# Reshaping a nanobody against an Emticicia DUF2249 protein

The target is a DUF2249 domain-containing protein from Emticicia, and the sequence used may be just one domain of it. The binder is a 112-residue nanobody.

Target sequence: MTTQQVDNILEKLGDTALLDNFTAVLHEGDLLHILYPTFTLLHYETLIEFCAEEELFFYSANNKGSFQLTLLNDPVYDGE

Starting nanobody: EVQLVESGGGLVQAGGSLRLSCVASGITRPPVMSAWYRQPPGNERDWVATIIKDKTGYADSVKGRFTVSRDNAKNTLYLQMNSLEPEDTATYYCWDQSNRIWGQGTLVTVSS

A model of the two together, with the target as the first chain:
Amino acid sequence: MTTQQVDNILEKLGDTALLDNFTAVLHEGDLLHILYPTFTLLHYETLIEFCAEEELFFYSANNKGSFQLTLLNDPVYDGE
Amino acid sequence: EVQLVESGGGLVQAGGSLRLSCVASGITRPPVMSAWYRQPPGNERDWVATIIKDKTGYADSVKGRFTVSRDNAKNTLYLQMNSLEPEDTATYYCWDQSNRIWGQGTLVTVSS
């Protein structure tokens, strides 16, 4: 993701419940990470709807006890 | 050219309050994401608070005591710091994600 794409996504996210109760947002190359102390059902429902509308992919991981959500434009294929 | 200038730091007694300001210049539109970080003496820079539009996030150590806010008409980011403790002693920096730029920092010293 470019910085401009990240700004556009963040602006739209700011209108949603997905940015309720987050702890951090990180931009790393093609990845946008959002950290949460707790990821709720409302977060998840919002995420599905947002990614479908914006044509984004996502995955999640545990990062030092926090829930890490990752947004990206294109799926990662086994070609690392 | 984008520049960020922090102000409002100083010496304050424990239990006191300070309000930090970060004035942005050279921008054509308000930043989407802004943040405050702090660097305690002899330590690494730690995240404090983030604001994206009207949504805010805080580090656990400051939640309930610090409030981040923004005045887009003045291109100014604020950090209201209440119930200050000696461990809040640090240089505080503002960050602009759109331009990937730091301010110069403002020193906050909290004495007991």
């Amino acid at each position: 993701m470019t910085t401009q794409q990240v700004d556009n996504i963040l602006e739209k996210l700011g209108d949603t419940a997905l940015l309720d109760n987050f702890t951090a947002v990180l931009h790393e190359g093609d990845l946008l990470h959002i950290l949460y102390p707790t990821f709720t059902l409302l977060h998840y429902e919002t995420l599905i709807e947002f990614c479908a509308e914006e044509e984004l992919f996502f995955y999640s991981a545990n990062n030092k006890g926090s829930f890490q959500l990752t947004l990206l434009n294109d799926p990662v294929y086994d070609g690392e | 050219e984008v520049q960020l200038v922090e102000s409002g730091g100083g010496l304050v007694q424990a239990g006191g309050s300070l309000r930090l300001s970060c004035v942005a210049s050279g921008i054509t539109r308000p930043p989407v994401m802004s943040a405050w970080y702090r660097q305690p003496p002899g330590n690494e820079r730690d995240w404090v608070a983030t604001i994206i539009k009207d949504k805010t996030g805080y580090a656990d150590s400051v939640k309930g005591r610090f409030t981040v806010s923004r005045d887009n008409a003045k291109n100014t980011l604020y950090l209201q710091m209440n119930s200050l403790e000696p461990e809040d002693t640090a240089t505080y920096y503002c960050w602009d994600q759109s331009n990937r730029i730091w301010g110069q920092g403002t020193l906050v010293t909290v004495s007991s």

Residues are numbered sequentially along each chain, without an antibody numbering scheme. The site spans a helical stretch of the target from T3 to D15, a loop from T16 to F22, and strand residues T23 to H27 and L35. It mixes acidic side chains (D7, E11, D15, D20) with hydrophobic ones (L10, L19, F22, V25).

All structures and outcomes here are computed predictions, with no experimental confirmation. Each mutant was made from the working design, the best nanobody up to that point, and compared with it.

## 1. K53A and Y58W

Combining K53A and Y58W in CDR2 reduced predicted binding. K53 had lain against target E11 and G14 and formed a salt bridge with D15, whereas the short, uncharged alanine made no steady contact. W58 only grazed target F22 and T23, as tyrosine had, and the binder's K55 lost its contact with G14. The starting nanobody remained the working design.

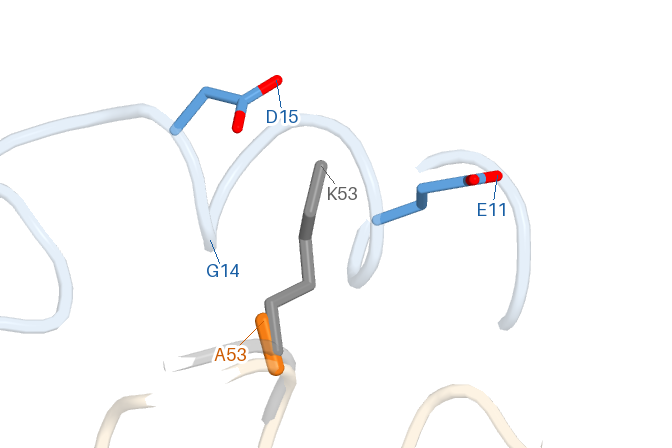
K53A beside target E11, G14 and D15, with the old side chain in gray, the new one in orange and the target's residues in blue. Only one of the repeated predictions is pictured each time, with dashes for its possible hydrogen bonds; the text counts only contacts that most of the models share.

## 2. Y58W

With Y58W alone, predicted binding was essentially unchanged, and the substitution was not kept. The larger ring merely brushed target T23, and the binder's K55 again lost G14. Since these changes cost little, the previous mutant probably suffered from losing K53 and its salt bridge.

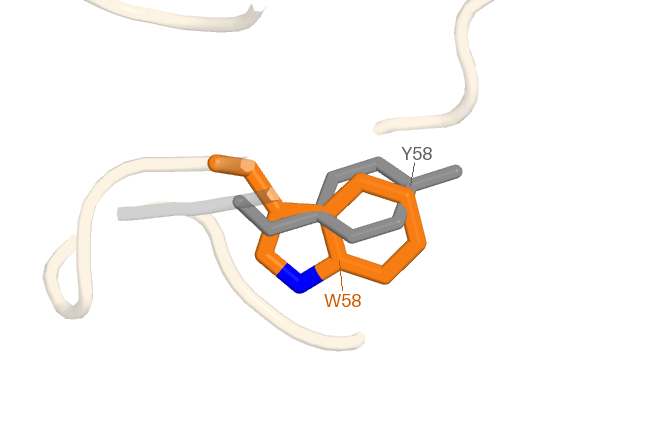
Y58W, with no target residue close enough to be drawn.

## 3. R29I and G57P

R29I in CDR1 with G57P in CDR2 was predicted to impair binding severely. No reliable complex emerged, so the new contacts were unknown. Isoleucine could not reproduce the salt bridge from R29 to target D7, and proline would restrict the backbone where G57 had skimmed target F22. Either could have contributed, and both were discarded.

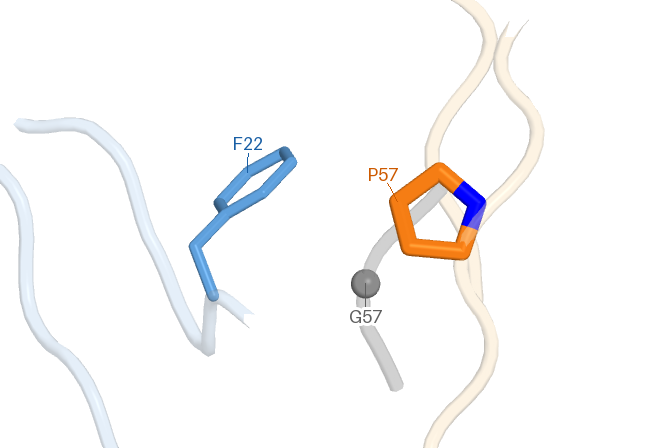
G57P next to target F22.

## 4. T50E and K55Y

Computed binding went down sharply with the CDR2 pair T50E and K55Y, which were dropped. The nanobody could no longer be placed with confidence. T50 had rested on target F22, a hydrophobic neighbor poorly suited to glutamate. K55 had touched target G14 and L19, hydrogen-bonded to the T16 backbone and formed a salt bridge with D20, which neutral tyrosine cannot make. The two effects could not be separated.

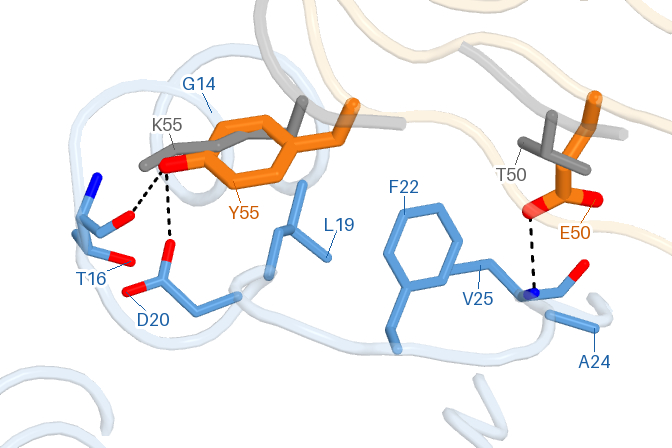
K55Y and T50E among target G14, T16, L19, D20, F22, A24 and V25.

## 5. G57D

The single CDR2 substitution G57D scored far below the working design and was rejected. Its position on the target was uncertain, and glycine's faint contact with target F22 did not explain so large a loss. Aspartate may have added unwelcome charge or bulk, or restricted a backbone that needed glycine's freedom.

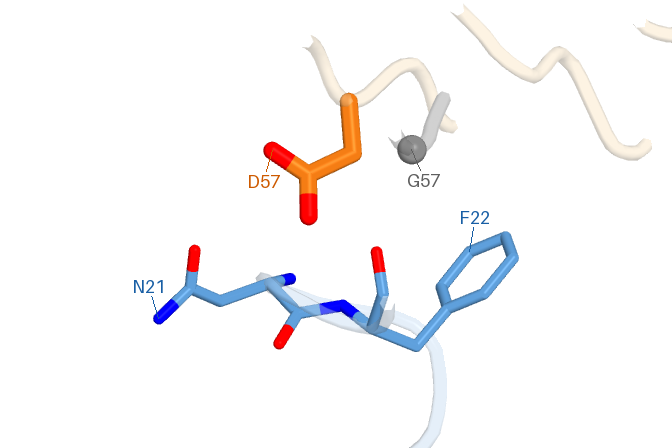
G57D near target N21 and F22.

## 6. V32E and D54N

Predicted affinity fell with V32E in CDR1 and D54N in CDR2, so neither was retained. V32 had packed against D7, L10 and E11 on the target helix. Glutamate lost the hydrophobic L10 contact and brought a negative charge close to E11, which would be expected to repel it. Position 54 stayed at the fringe of target G14, making V32E the likelier cause, though it was not isolated.

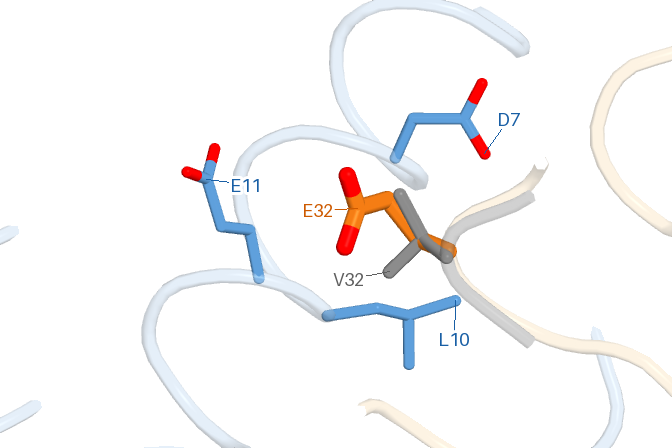
V32E facing target D7, L10 and E11.

## 7. G57Y

G57Y greatly reduced predicted binding and was set aside. Replacing the glycine beside target F22 again left no dependable model of the complex. Tyrosine is neutral, so charge could not be the common explanation. Proline, aspartate and tyrosine all add bulk and limit backbone freedom, suggesting that this part of CDR2 needed glycine's size or flexibility.

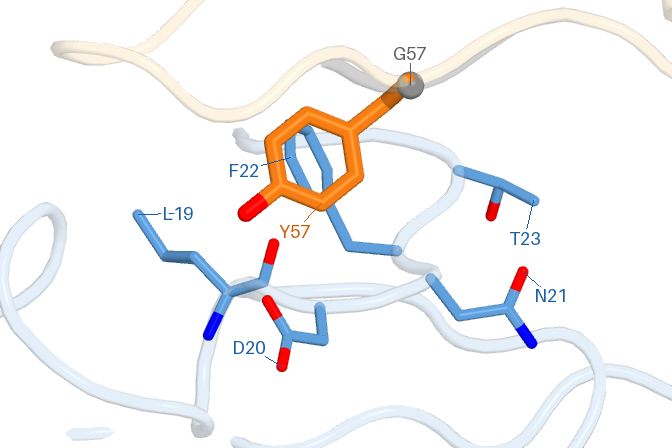
G57Y, laid onto the earlier design's pose, near target L19, D20, N21, F22 and T23.

## 8. V32L

The conservative CDR1 substitution V32L was predicted to impair binding, and valine stayed. Leucine still met target D7 and E11 but, like glutamate, lost L10. Hydrophobicity alone was evidently insufficient. Valine branches right next to the backbone and leucine one carbon farther out, so shape may have decided which could reach L10.

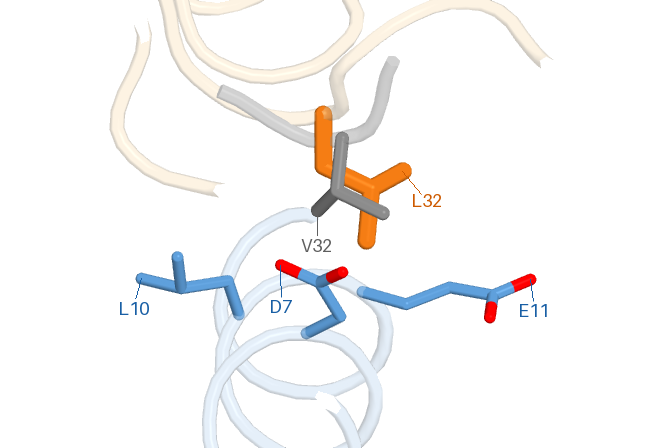
V32L against target D7, L10 and E11.

## 9. K55Q

Computed binding went down when K55Q was introduced into CDR2, so lysine was retained. Glutamine kept the packing on target L19 but lost G14, the hydrogen bond to the T16 backbone and the salt bridge with D20. Lysine seemed to suit this loop because its carbon chain can lie along a hydrophobic surface while its charged tip reaches oxygen atoms beyond.

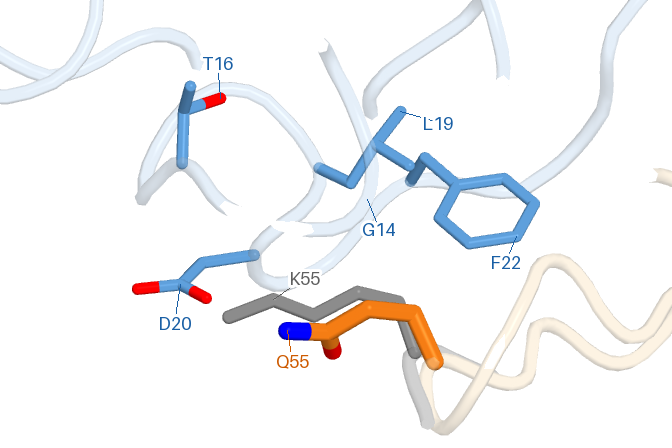
K55Q with target G14, T16, L19, D20 and F22.

## 10. S98I

S98I in CDR3 scored below the working design and was not adopted. The serine had hydrogen-bonded to target D7, while isoleucine could only lean against it, a poor exchange beside a carboxylate. The binder's R100 also lost its hydrogen bond to target H27, so the disturbance appeared to spread along the loop.

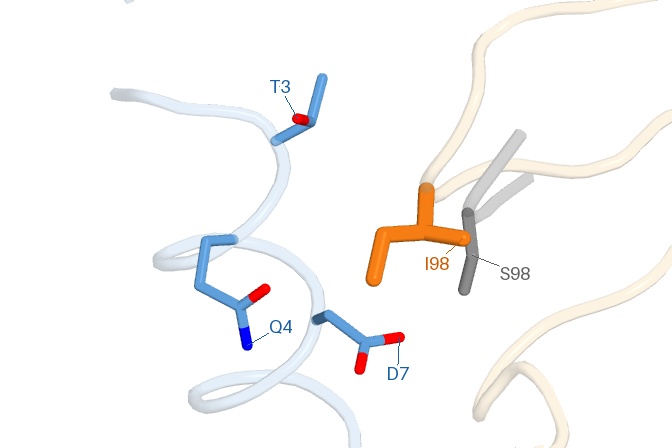
S98I beside target T3, Q4 and D7.

## 11. T50R, I52D and S98A

Predicted affinity fell steeply with T50R and I52D in CDR2 plus S98A in CDR3, and all three were abandoned. There was no trustworthy arrangement to inspect. T50 had packed on target F22, and I52 on L10 and L19, so the mutant put two charges where hydrophobic surfaces had been covered. Alanine also removed the hydroxyl that bonded to target D7. Each was a plausible liability.

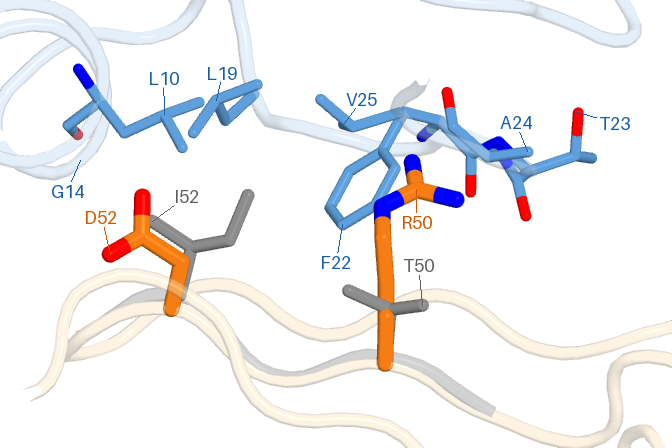
I52D and T50R, laid onto the earlier design's pose, with target L10, G14, L19, F22, T23, A24 and V25.

## 12. Q97H

Q97H in CDR3 was predicted to improve binding. Glutamine had been only loosely in touch with target T3, V6, D7 and H27. Histidine packed on T3, V6 and H27 and hydrogen-bonded to D7 and H27. Its flat ring, with nitrogens able to donate or accept hydrogen bonds, apparently suited this partly polar spot between helix and strand. This mutant became the working design.

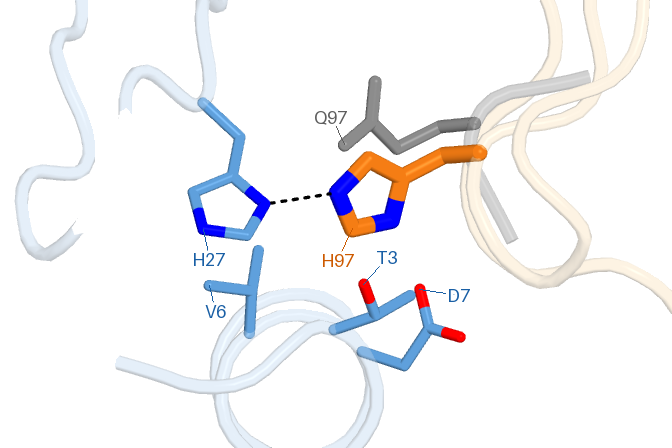
Q97H among target T3, V6, D7 and H27.

## 13. K55S

Predicted binding was reduced by K55S, which was not carried forward. Like glutamine, serine at this CDR2 position held on to target L19 but lost G14, T16 and D20. A long and a short neutral polar residue had now given up the same contacts, pointing to the value of lysine's positive charge and reach.

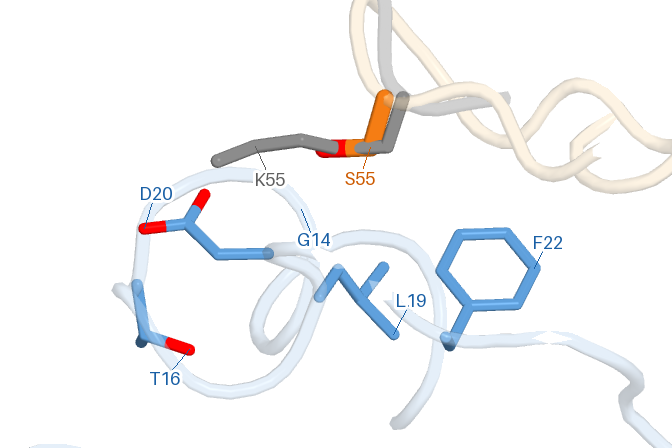
K55S with target G14, T16, L19, D20 and F22.

## 14. R29L, V32I and T50Y

Computed binding went up with R29L and V32I in CDR1 together with T50Y in CDR2. R29, which by then hydrogen-bonded to target Q4, gave way to a leucine with no lasting contact. I32, branched next to the backbone like valine, preserved the packing on target D7, L10 and E11.

Y50 extended threonine's contact with target F22 to A24 and V25 and added a hydrogen bond to the V25 backbone. Elsewhere, the binder's framework residue W47 gained target L35, while its I52 lost V25. Tyrosine offered the most visible explanation, but no substitution was tested alone. All three entered the working design.

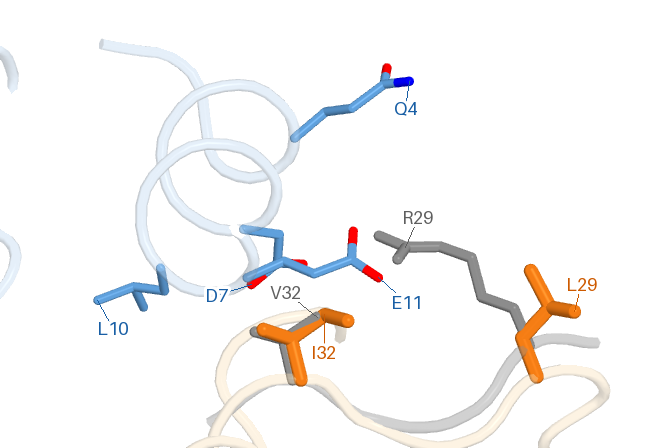
V32I and R29L near target Q4, D7, L10 and E11.

## 15. M33L, I52L and R100N

The mutant carrying M33L, I52L and R100N, one in each CDR, scored far below the working design and was discarded. Its placement was too uncertain to read contacts from. M33 had packed on target L10 and V25, I52 on L10 and L19, and R100 had hydrogen-bonded to T3 and H27. Two changes of shape around L10 may have spoiled a close fit, although a role for R100N could not be excluded.

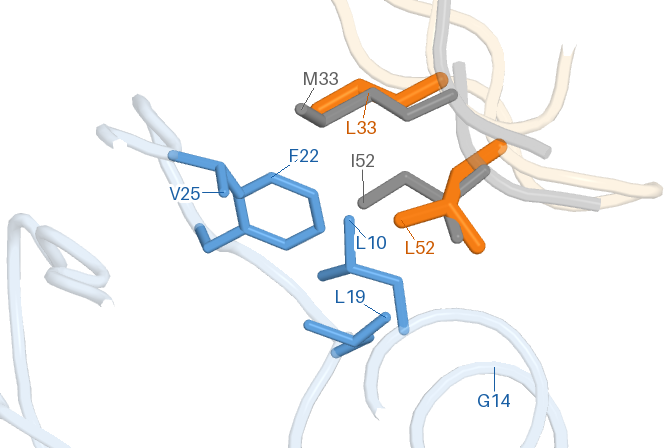
I52L and M33L around target L10, G14, L19, F22 and V25.

## 16. I52F, K55H and Y58H

Three CDR2 substitutions, I52F, K55H and Y58H, caused a large drop in predicted affinity and were rejected. No convincing complex was obtained. Phenylalanine may have been too bulky for the space by target L10 and L19, and histidine, shorter than lysine and mostly neutral, was unlikely to keep the D20 salt bridge. Y58 had only slight contact with target F22 and T23 to lose.

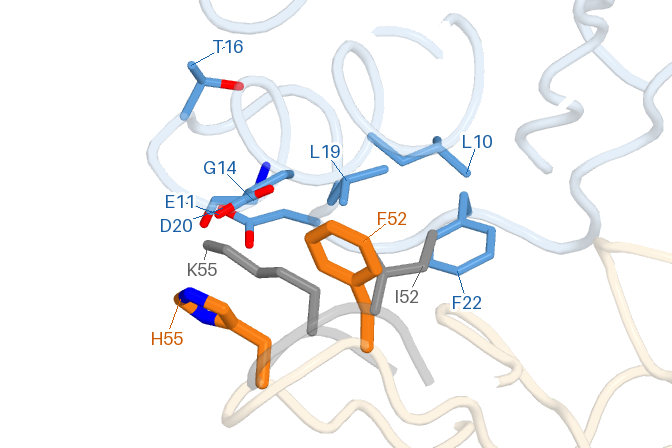
K55H and I52F with target L10, E11, G14, T16, L19, D20 and F22.

## 17. Y50L, T56L and R100E

Predicted binding was strongly reduced by Y50L and T56L in CDR2 with R100E in CDR3, and none was kept. L50 still covered target F22, A24 and V25 but lacked the hydroxyl to bond with the V25 backbone. L56, like threonine, hardly met F22. E100 packed on target T3 and kept a hydrogen bond to it, but lost H27 and brought negative charge toward an acidic target.

Other contacts shifted as well. The binder's W47 lost target L35, and its K63 lost a hydrogen bond to N21. Its K53 exchanged packing on G14 for a bond to the E11 backbone, and its I52 regained V25. The loss could not be assigned to one substitution.

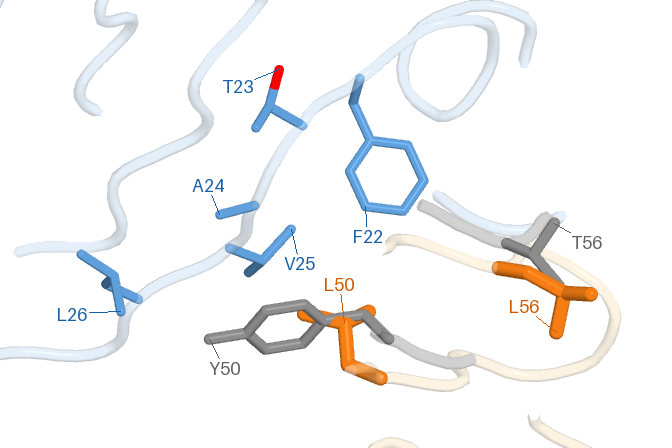
Y50L and T56L along target F22, T23, A24, V25 and L26.

## 18. Y58R and R100S

Predicted affinity rose with Y58R in CDR2 and R100S in CDR3, and both joined the working design. Where Y58 had grazed target F22 and T23, R58 formed a backbone-to-backbone hydrogen bond with F22. That bond does not use the arginine side chain, so it may reflect a small shift of the main chain. S100 gave up the hydrogen bonds to target T3 and H27 and barely reached T3. The contacts only partly explained the gain, and neither substitution could be credited alone.

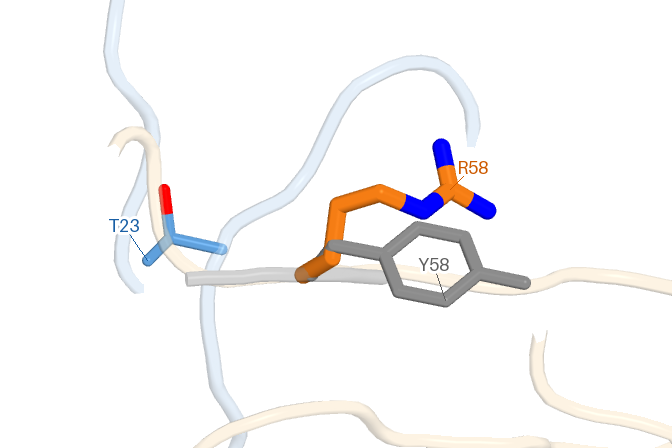
Y58R near target T23.

## The final design

The best design carried R29L, V32I, T50Y, Y58R, Q97H and R100S. It scored far above the starting nanobody, and its interface was predicted with confidence.

Final nanobody: EVQLVESGGGLVQAGGSLRLSCVASGITLPPIMSAWYRQPPGNERDWVAYIIKDKTGRADSVKGRFTVSRDNAKNTLYLQMNSLEPEDTATYYCWDHSNSIWGQGTLVTVSS

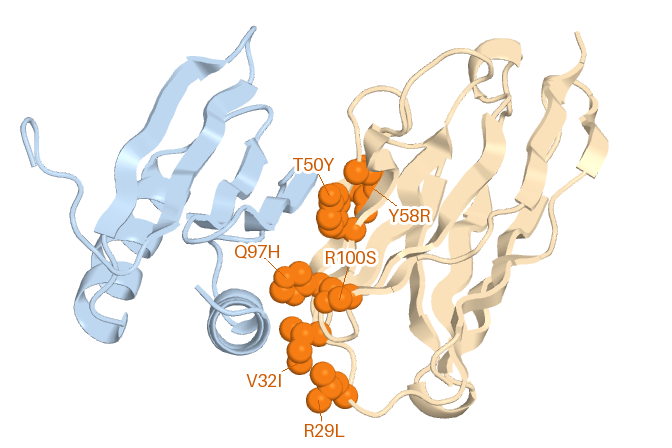
The whole final complex, with the target in pale blue, the binder in pale orange and the side chains that differ from the start as orange spheres.

## What this target wants from a binder

The predictions favored a well-fitted hydrophobic center. The binder's I32, M33 and I52 converged on target L10, while Y50 and W47 covered the neighboring strand. Position 32 was best served by valine or isoleucine, and tyrosine at 50 offered both packing and a hydrogen bond to the V25 backbone.

Around that center, they favored lysines at binder positions 53 and 55 to pair with target D15 and D20, and histidine at 97 and serine at 98 to hydrogen-bond with D7. Position 58 contributed through its backbone, and the arginines at 29 and 100 proved replaceable in the combinations that were kept.

The predictions argued against replacing G57, neutralizing either lysine or making position 98 hydrophobic. Mutants that put charge at 32, 50 or 52, or reshaped 33 or 52, also scored lower, though always with other substitutions present.